Lecture Notes: A Two-Helix Minibinder against PasA from Oceanospirillaceae

A single threonine, on a helix of the target protein PasA, lies at the centre of this site. Small and only mildly polar, it is met from both helices of a 66-residue minibinder, with greasy residues and acidic ones close by. Everything below, structures and outcomes alike, was computed; no assay was run, and whether any of these designs binds is unknown.

Target, PasA (possibly one domain of it): MSQWLGFTNQKLYQARLLLDKSTQEEGPTALNDALEQGGLYLLYDAYVSYLNEVATVAHCPTPVESLDTLLTNTPLVTGEMTELRVLFDDSYSWLTAMLRAISDQAQPGSSSPSVMPVKPRGNLIAASSEPTSNARQWWQSLSDLIDSQRENRQES
Starting binder: EDFLERQLRSFRRILRKLRRRLRRLIRSGSGSPADRREIRQVRIQIRYVRVRFRRVMALMAAERGQ

This is the structural model for those sequences.
């Protein structure tokens, strides 16, 4: 039993709590932004933890921090890794969007308007007031992928 | 061998999803540059998965003791 499975579940749960809280209309905007950003970092942790879960299943015991490292370390690329690579290489996928958003929020000036400020005064990076934020949708997509791959592993 | 068989099943699932997506894109596409880029990307993805599929098939053939 891989300790990564439990860690992945913990990170997904913690991310869900913050992301659900961030979409409530009761709190200050700054608090909701912080909850969303924290939720995205936890979601990233879940993703990296899951890469290590996949590595363990593929008998690659060295911890990895990225899909590229996982693919480099493995003697046989698995179906799980292949599905992740397909998503990662697709510039329109939810995975690419998620990872870019996480990368962007770690950059100085991430709170400024988009680099392409076509609009007169875009609000700001985290001003979404949609009932289901992009981050919450990414959480769902990652959770669904992980559940699907775990279920498929048990089908043998 | 069970591990390899699971990989083949997984690759088949991925290919079915990609081929279904490709068919939808071709059928409903407007011919825009964005649509053409997406179709090309999906075809690249299908080829990538097929390469992995063939590798696993070759490993299984070698194990059967030719």
């Amino acid at each position: 039993m891989s300790q990564w499975l439990g860690f992945t579940n913990q990170k997904l749960y913690q991310a869900r709590l913050l992301l659900d809280k961030s979409t409530q209309e009761e709190g200050p905007t700054a608090l909701n932004d912080a909850l969303e950003q924290g939720g995205l970092y936890l979601l990233y942790d879940a993703y990296v933890s899951y890469l290590n879960e996949v590595a363990t299943v593929a008998h690659c015991p060295t911890p990895v921090e990225s899909l590229d490292t996982l693919l480099t370390n493995t003697p046989l690329v698995t179906g799980e890794m292949t599905e992740l690579r397909v998503l990662f290489d697709d510039s329109y996928s939810w995975l690419t969007a998620m990872l870019r958003a996480i990368s962007d929020q770690a950059q100085p000036g991430s709170s400024s308007p988009s680099v392409m400020p076509v609009k007169p005064r875009g609000n700001l990076i985290a001003a979404s007031s949609e009932p289901t934020s992009n981050a919450r949708q990414w959480w769902q997509s990652l959770s669904d992928l992980i559940d699907s791959q775990r279920e498929n592993r048990q089908e043998s | 061998e069970d591990f390899l068989e699971r990989q083949l099943r997984s690759f088949r699932r991925i290919l079915r999803k990609l081929r279904r997506r490709l068919r939808r894109l071709i059928r409903s596409g407007s011919g825009s540059p964005a649509d053409r880029r997406e179709i090309r990307q999906v075809r690249i993805q299908i080829r990538y998965v097929r390469v992995r599929f063939r590798r696993v098939m070759a490993l299984m053939a070698a194990e059967r003791g030719q």

The threonine is T82. In the starting model, binder residues F11 and I14 (helix 1) and Y48 and V49 (helix 2) all packed against it. Around this core, binder F3 and L59 met target L76, binder K17 paired with target E83, and binder R21 paired with target D90. Each trial altered the incumbent, the best design so far. A variant predicted to be better became the new incumbent; any other was dropped with all its substitutions.

Trial 1. In the presence of R55N and V56H, predicted binding to the target appeared greatly diminished. Both positions are on helix 2. R55 had no steady partner on the target, and V56 only grazed target L76. Polar histidine is probably a poorer neighbour for that leucine than valine, but such slight contacts do not account for so large a drop. The variant's own interface could not be modelled with confidence.

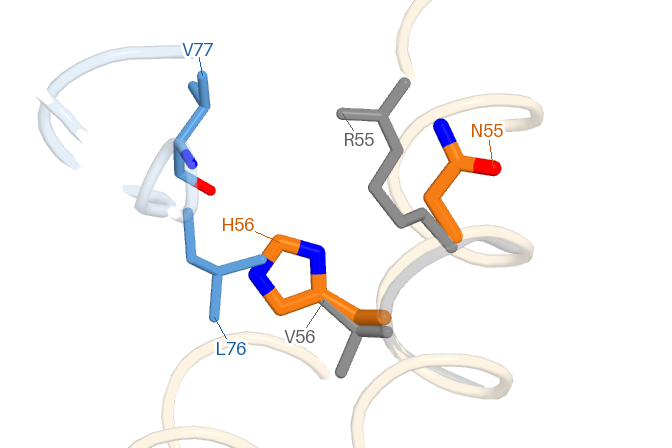
Close-up of R55N and V56H laid onto the earlier design's pose, with the old side chains in gray, the new ones in orange and target residues L76 and V77 in blue. The close-ups each come from a single predicted structure, whose polar contacts are dashed; the discussion ignores those that don't recur across predictions.

Trial 2. Model output for Q7N with R21F: impaired binding to the target. On helix 1, Q7 had packed on target T78 and hydrogen-bonded to the backbone of G79, while R21 had formed a salt bridge with D90. Phenylalanine carries no charge to answer D90, a likely reason for the loss, though the two substitutions were not separated and the new contacts are uncertain.

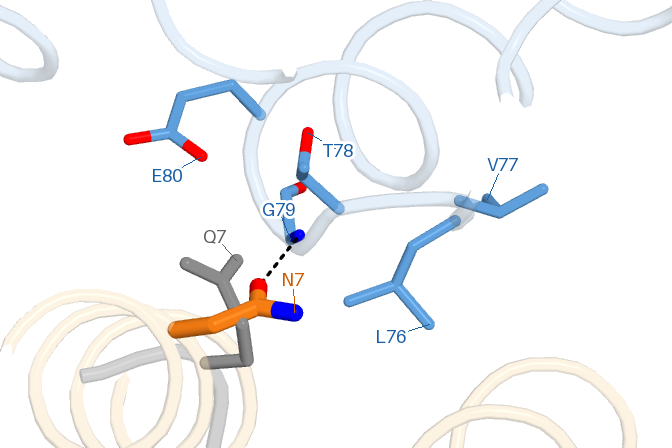
Close-up of Q7N beside target residues L76, V77, T78, G79 and E80.

Trial 3. The Q7T, L18M variant was set against the incumbent, and its predicted binding was found to be inferior. Q7 again stood to lose its contacts with T78 and G79; L18, also on helix 1, had only brushed target V86. Threonine is shorter than glutamine and lacks its amide, so it may not have replaced those contacts. No reliable pose was available to check this.

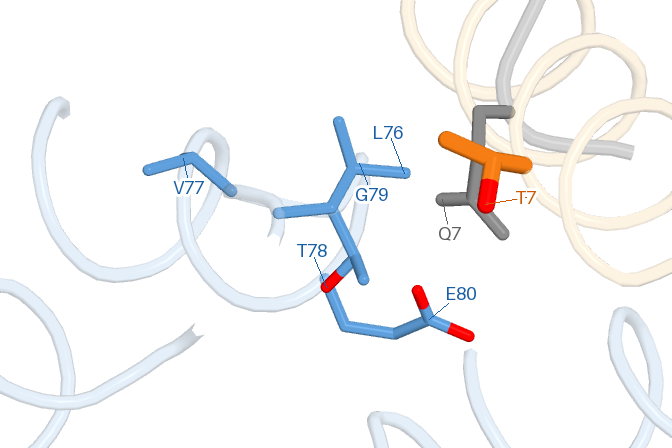
Close-up of Q7T beside target residues L76, V77, T78, G79 and E80.

Trial 4. The F3M and R9Y changes, both on helix 1, seemed to hurt predicted binding badly. F3 had packed on target L76 and T78, and R9 had made glancing contact with E155 and S156. Tyrosine gives up the positive charge near acidic E155, which may have contributed, but the loss of the phenylalanine ring cannot be separated from it.

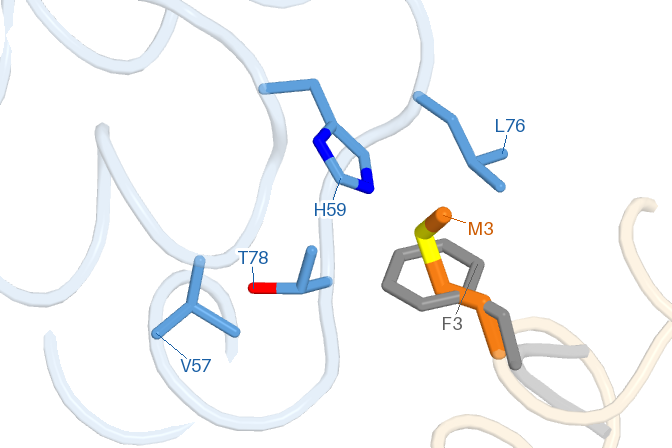
Close-up of F3M laid onto the earlier design's pose, near target residues V57, H59, L76 and T78.

Trial 5. The variant with S10R and R37T probably binds less strongly, according to the model. S10, on helix 1, had lightly touched target G79 and E80; R37, on helix 2, had lightly touched Y92. An arginine near E80 might have been expected to help by charge, so the old contacts do not explain the result, and the new ones were not resolved.

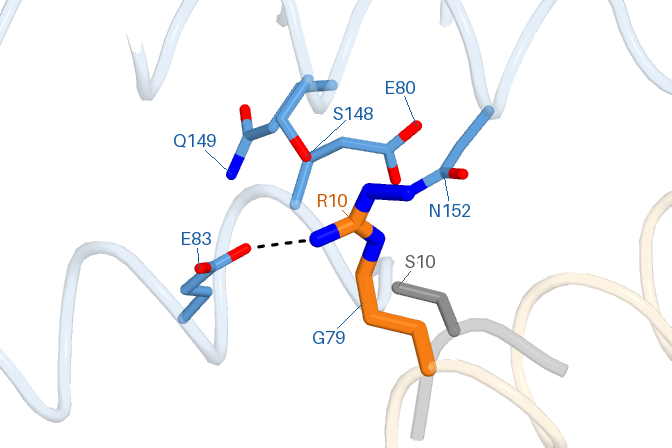
Close-up of S10R near target residues G79, E80, E83, S148, Q149 and N152.

Trial 6. Record for R13K with R21Y. Predicted outcome: loss of affinity. R13 had packed on target N152 from helix 1, and lysine keeps its positive charge. Tyrosine at position 21 does not, so the salt bridge with D90 would be gone. That is the plainer explanation, though only an inference from a paired change.

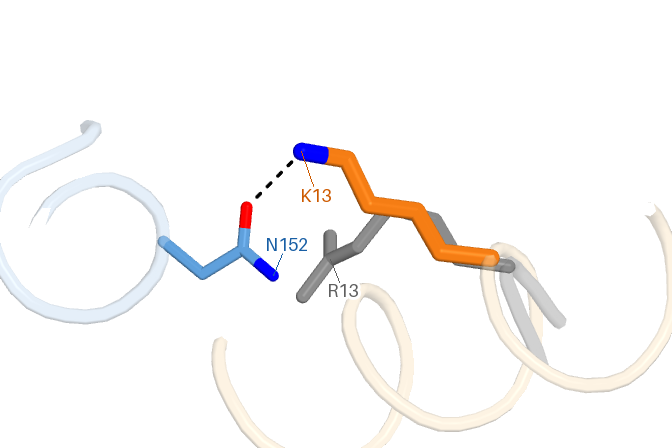
Close-up of R13K beside target residue N152.

Trial 7. In the presence of Q7Y and R9K, predicted binding appeared greatly diminished. R9K preserved the charge near target E155. Q7Y replaced a flexible amide, which had served T78 and the backbone of G79, with a bulky ring that may not fit the same space. The model gave no trustworthy view of either new side chain.

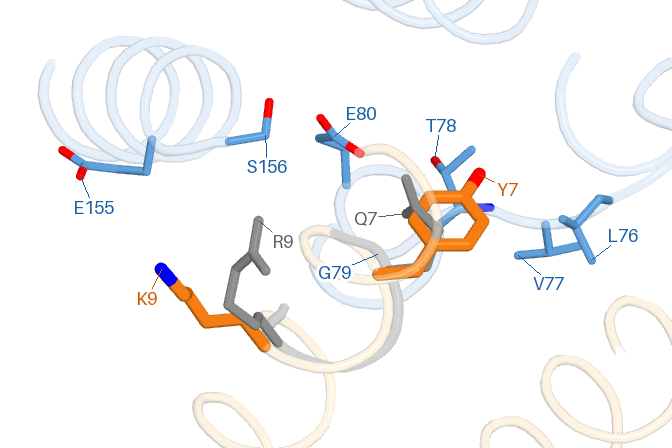
Close-up of Q7Y and R9K laid onto the earlier design's pose, near target residues L76, V77, T78, G79, E80, E155 and S156.

Trial 8. Model output for F11Q, R37T and Y48F: severely impaired binding to the target. F11 had packed on target T78, G79 and T82 from helix 1, while Y48 had packed on T82 and R85 from helix 2. Y48F removes only a hydroxyl, whereas F11Q exchanges an aromatic ring for a polar chain. The latter seems the likelier source of the loss, but the trial does not isolate it.

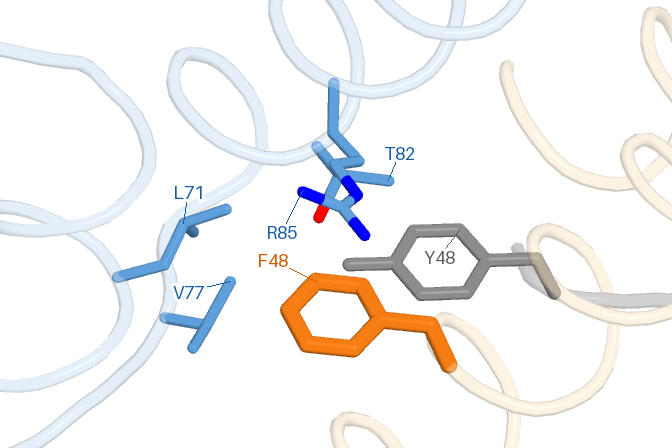
Close-up of Y48F near target residues L71, V77, T82 and R85.

Trial 9. The I14Y, R21M variant was set against the incumbent, and its predicted binding was found to be far inferior. I14 had packed on target T82 and E83 from helix 1, and R21 had paired with D90. Methionine has no charge to offer D90; tyrosine is also much larger than isoleucine. Either change could have contributed, and the variant's pose was too uncertain to decide.

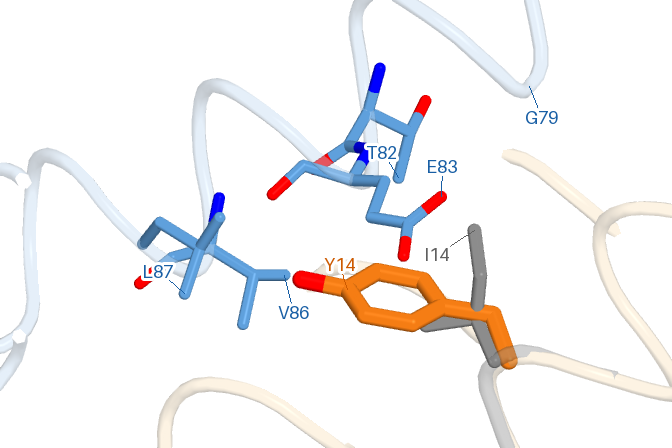
Close-up of I14Y laid onto the earlier design's pose, near target residues G79, T82, E83, V86 and L87.

Trial 10. The E1M and S10F changes seemed to help predicted binding, and both were carried forward. Residue 1, in the loop before helix 1, touched nothing steadily before or after. Position 10 changed markedly: where serine had grazed G79 and E80, phenylalanine packed on G79, E80, Q149 and N152. The wider aromatic surface probably explains the gain, even though F3 lost its packing on T78 and R13 its packing on N152.

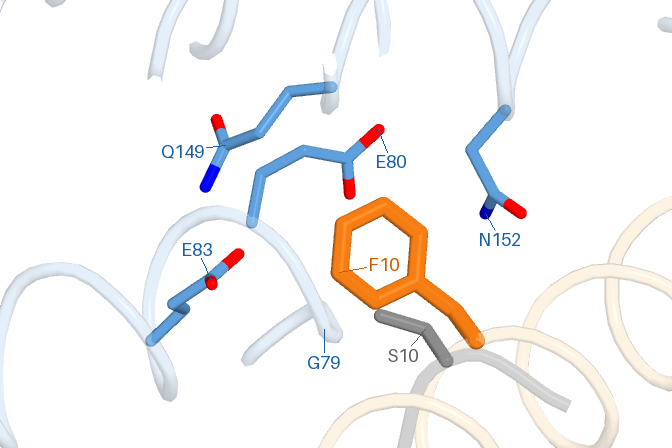
Close-up of S10F with target residues G79, E80, E83, Q149 and N152.

Trial 11. The variant with F10K and R21Y probably binds much less strongly, by the model's estimate. F10 had just been packing on G79, E80, Q149 and N152, and R21 still paired with D90. Lysine brings charge but no aromatic face, so that packing was probably not replaced. The loss of the D90 salt bridge may have added to the damage.

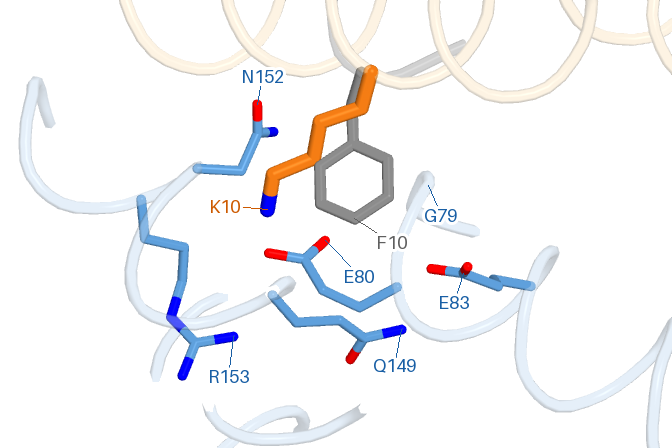
Close-up of F10K laid onto the earlier design's pose, near target residues G79, E80, E83, Q149, N152 and R153.

Trial 12. Record for R6I with Y48F. Predicted outcome: large loss of affinity. In the incumbent, R6 on helix 1 lay lightly against target N152 and E155, and Y48 packed on T82 and R85 with a hydrogen bond to R85. Isoleucine removes a positive charge near E155, and phenylalanine removes the hydroxyl. The trial cannot say which mattered more.

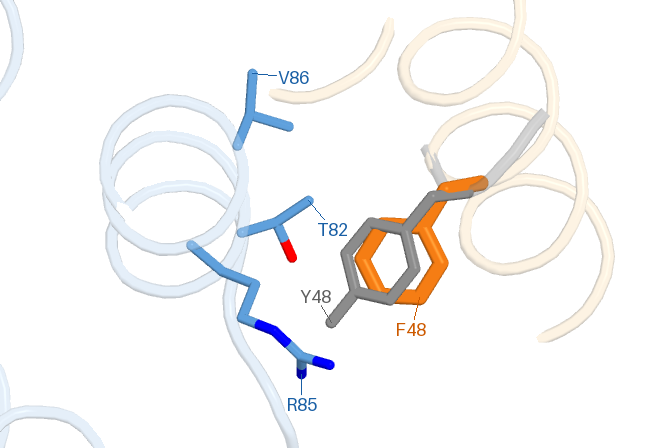
Close-up of Y48F laid onto the earlier design's pose, near target residues T82, R85 and V86.

Trial 13. In the presence of F10P and Y48M, predicted binding appeared greatly diminished. Both substitutions removed an aromatic ring, one facing G79, E80, Q149 and N152, the other facing T82 and R85. Proline also tends to disrupt a helix, and position 10 lies within one, which is a likely cause of at least part of the loss.

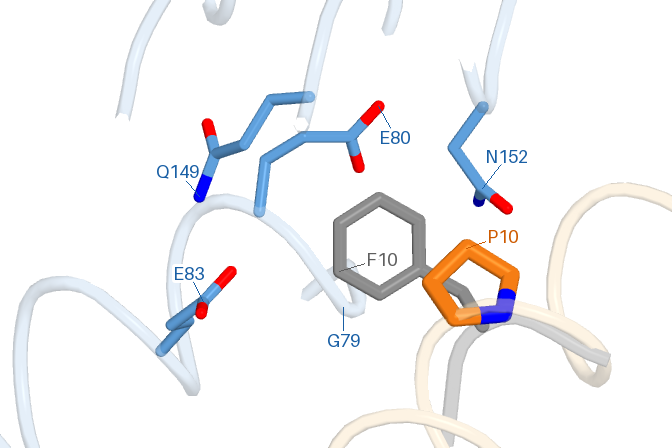
Close-up of F10P laid onto the earlier design's pose, near target residues G79, E80, E83, Q149 and N152.

Trial 14. Model output for Q7N, E38Q and Q41E: impaired binding to the target. This time the contacts were modelled clearly. N7 kept the packing on T78 and the hydrogen bond to the backbone of G79. On helix 2, Q38 gained packing on target Y92, and E41 gained a hydrogen bond to S91 but sat close to D90. Repulsion between those two acids is the probable cost.

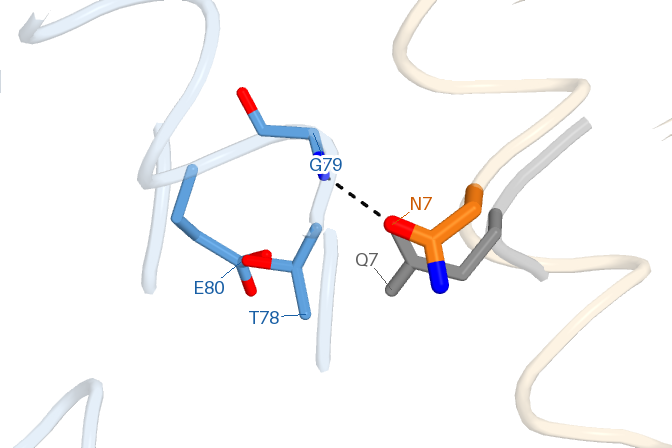
Close-up of Q7N with target residues T78, G79 and E80.

Trial 15. The E38Q, Y48F, R52N variant was set against the incumbent, and its predicted binding was found to be far superior; all three substitutions were retained. All lie on helix 2. Q38 packed on Y92, where E38 had no steady contact. F48 kept its packing on T82 and R85 but gave up the hydrogen bond to R85. N52 still packed on V77, as R52 had, without placing a positive charge near R85; relief of that repulsion may explain part of the gain. Elsewhere F10 reached E83, Q41 bonded to the backbone of D89 and L59 packed on L76, while F3 lost L76.

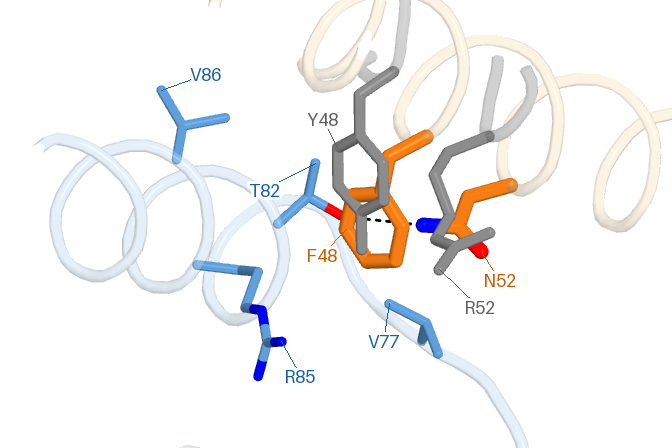
Close-up of Y48F and R52N with target residues V77, T82, R85 and V86.

Trial 16. The I14L and V49T changes seemed to help predicted binding, and both were kept. L14 packed on T82 and E83 just as I14 had, and T49 packed on T82 just as V49 had, so their own contacts do not explain the gain. Around them, F3 packed on V57, Q7 bonded to E80 and F48 reached V86, while Q41 lost the backbone of D89.

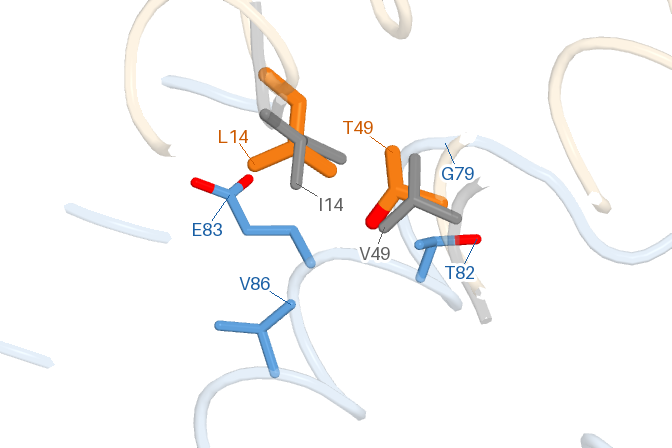
Close-up of I14L and V49T with target residues G79, T82, E83 and V86.

The best design overall was the variant from trial 16, predicted to bind far more strongly than the starting binder. It carries E1M, S10F, I14L, E38Q, Y48F, V49T and R52N.

Final binder: MDFLERQLRFFRRLLRKLRRRLRRLIRSGSGSPADRRQIRQVRIQIRFTRVNFRRVMALMAAERGQ

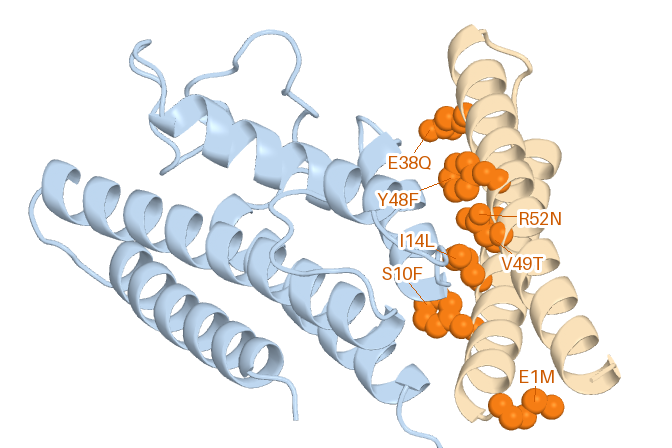
The whole final complex, with the target in pale blue, the binder in pale orange and the side chains that differ from the start shown as orange spheres.

What does this target want from a binder? The predictions favor a greasy core around T82, ringed by well-placed charge. On helix 1, position 10 favors phenylalanine over serine, lysine or proline, and position 11 probably needs its aromatic ring. Position 14 accepts isoleucine or leucine, while tyrosine fared badly in company with R21M. Position 7 appears best left as glutamine: asparagine, threonine and tyrosine appeared only in losing combinations, though asparagine could keep the same contacts.

Charge should answer charge. Arginine at 21 faces D90, and every variant with an uncharged residue there was predicted to be worse, always alongside another change. Arginine at 6, near E155, and lysine at 17, paired with E83, fit the same logic, although position 17 was never tested. On helix 2, position 48 favors an aromatic residue; phenylalanine served well in the final design, so the tyrosine hydroxyl is not essential. Position 49 tolerates valine or threonine, and position 52 suits neutral asparagine.

The things to avoid are an acid at 41, close to D90; probably a positive charge at 52, close to R85; and proline within helix 1. Most of these lessons come from combined substitutions, so single changes would be the natural next test.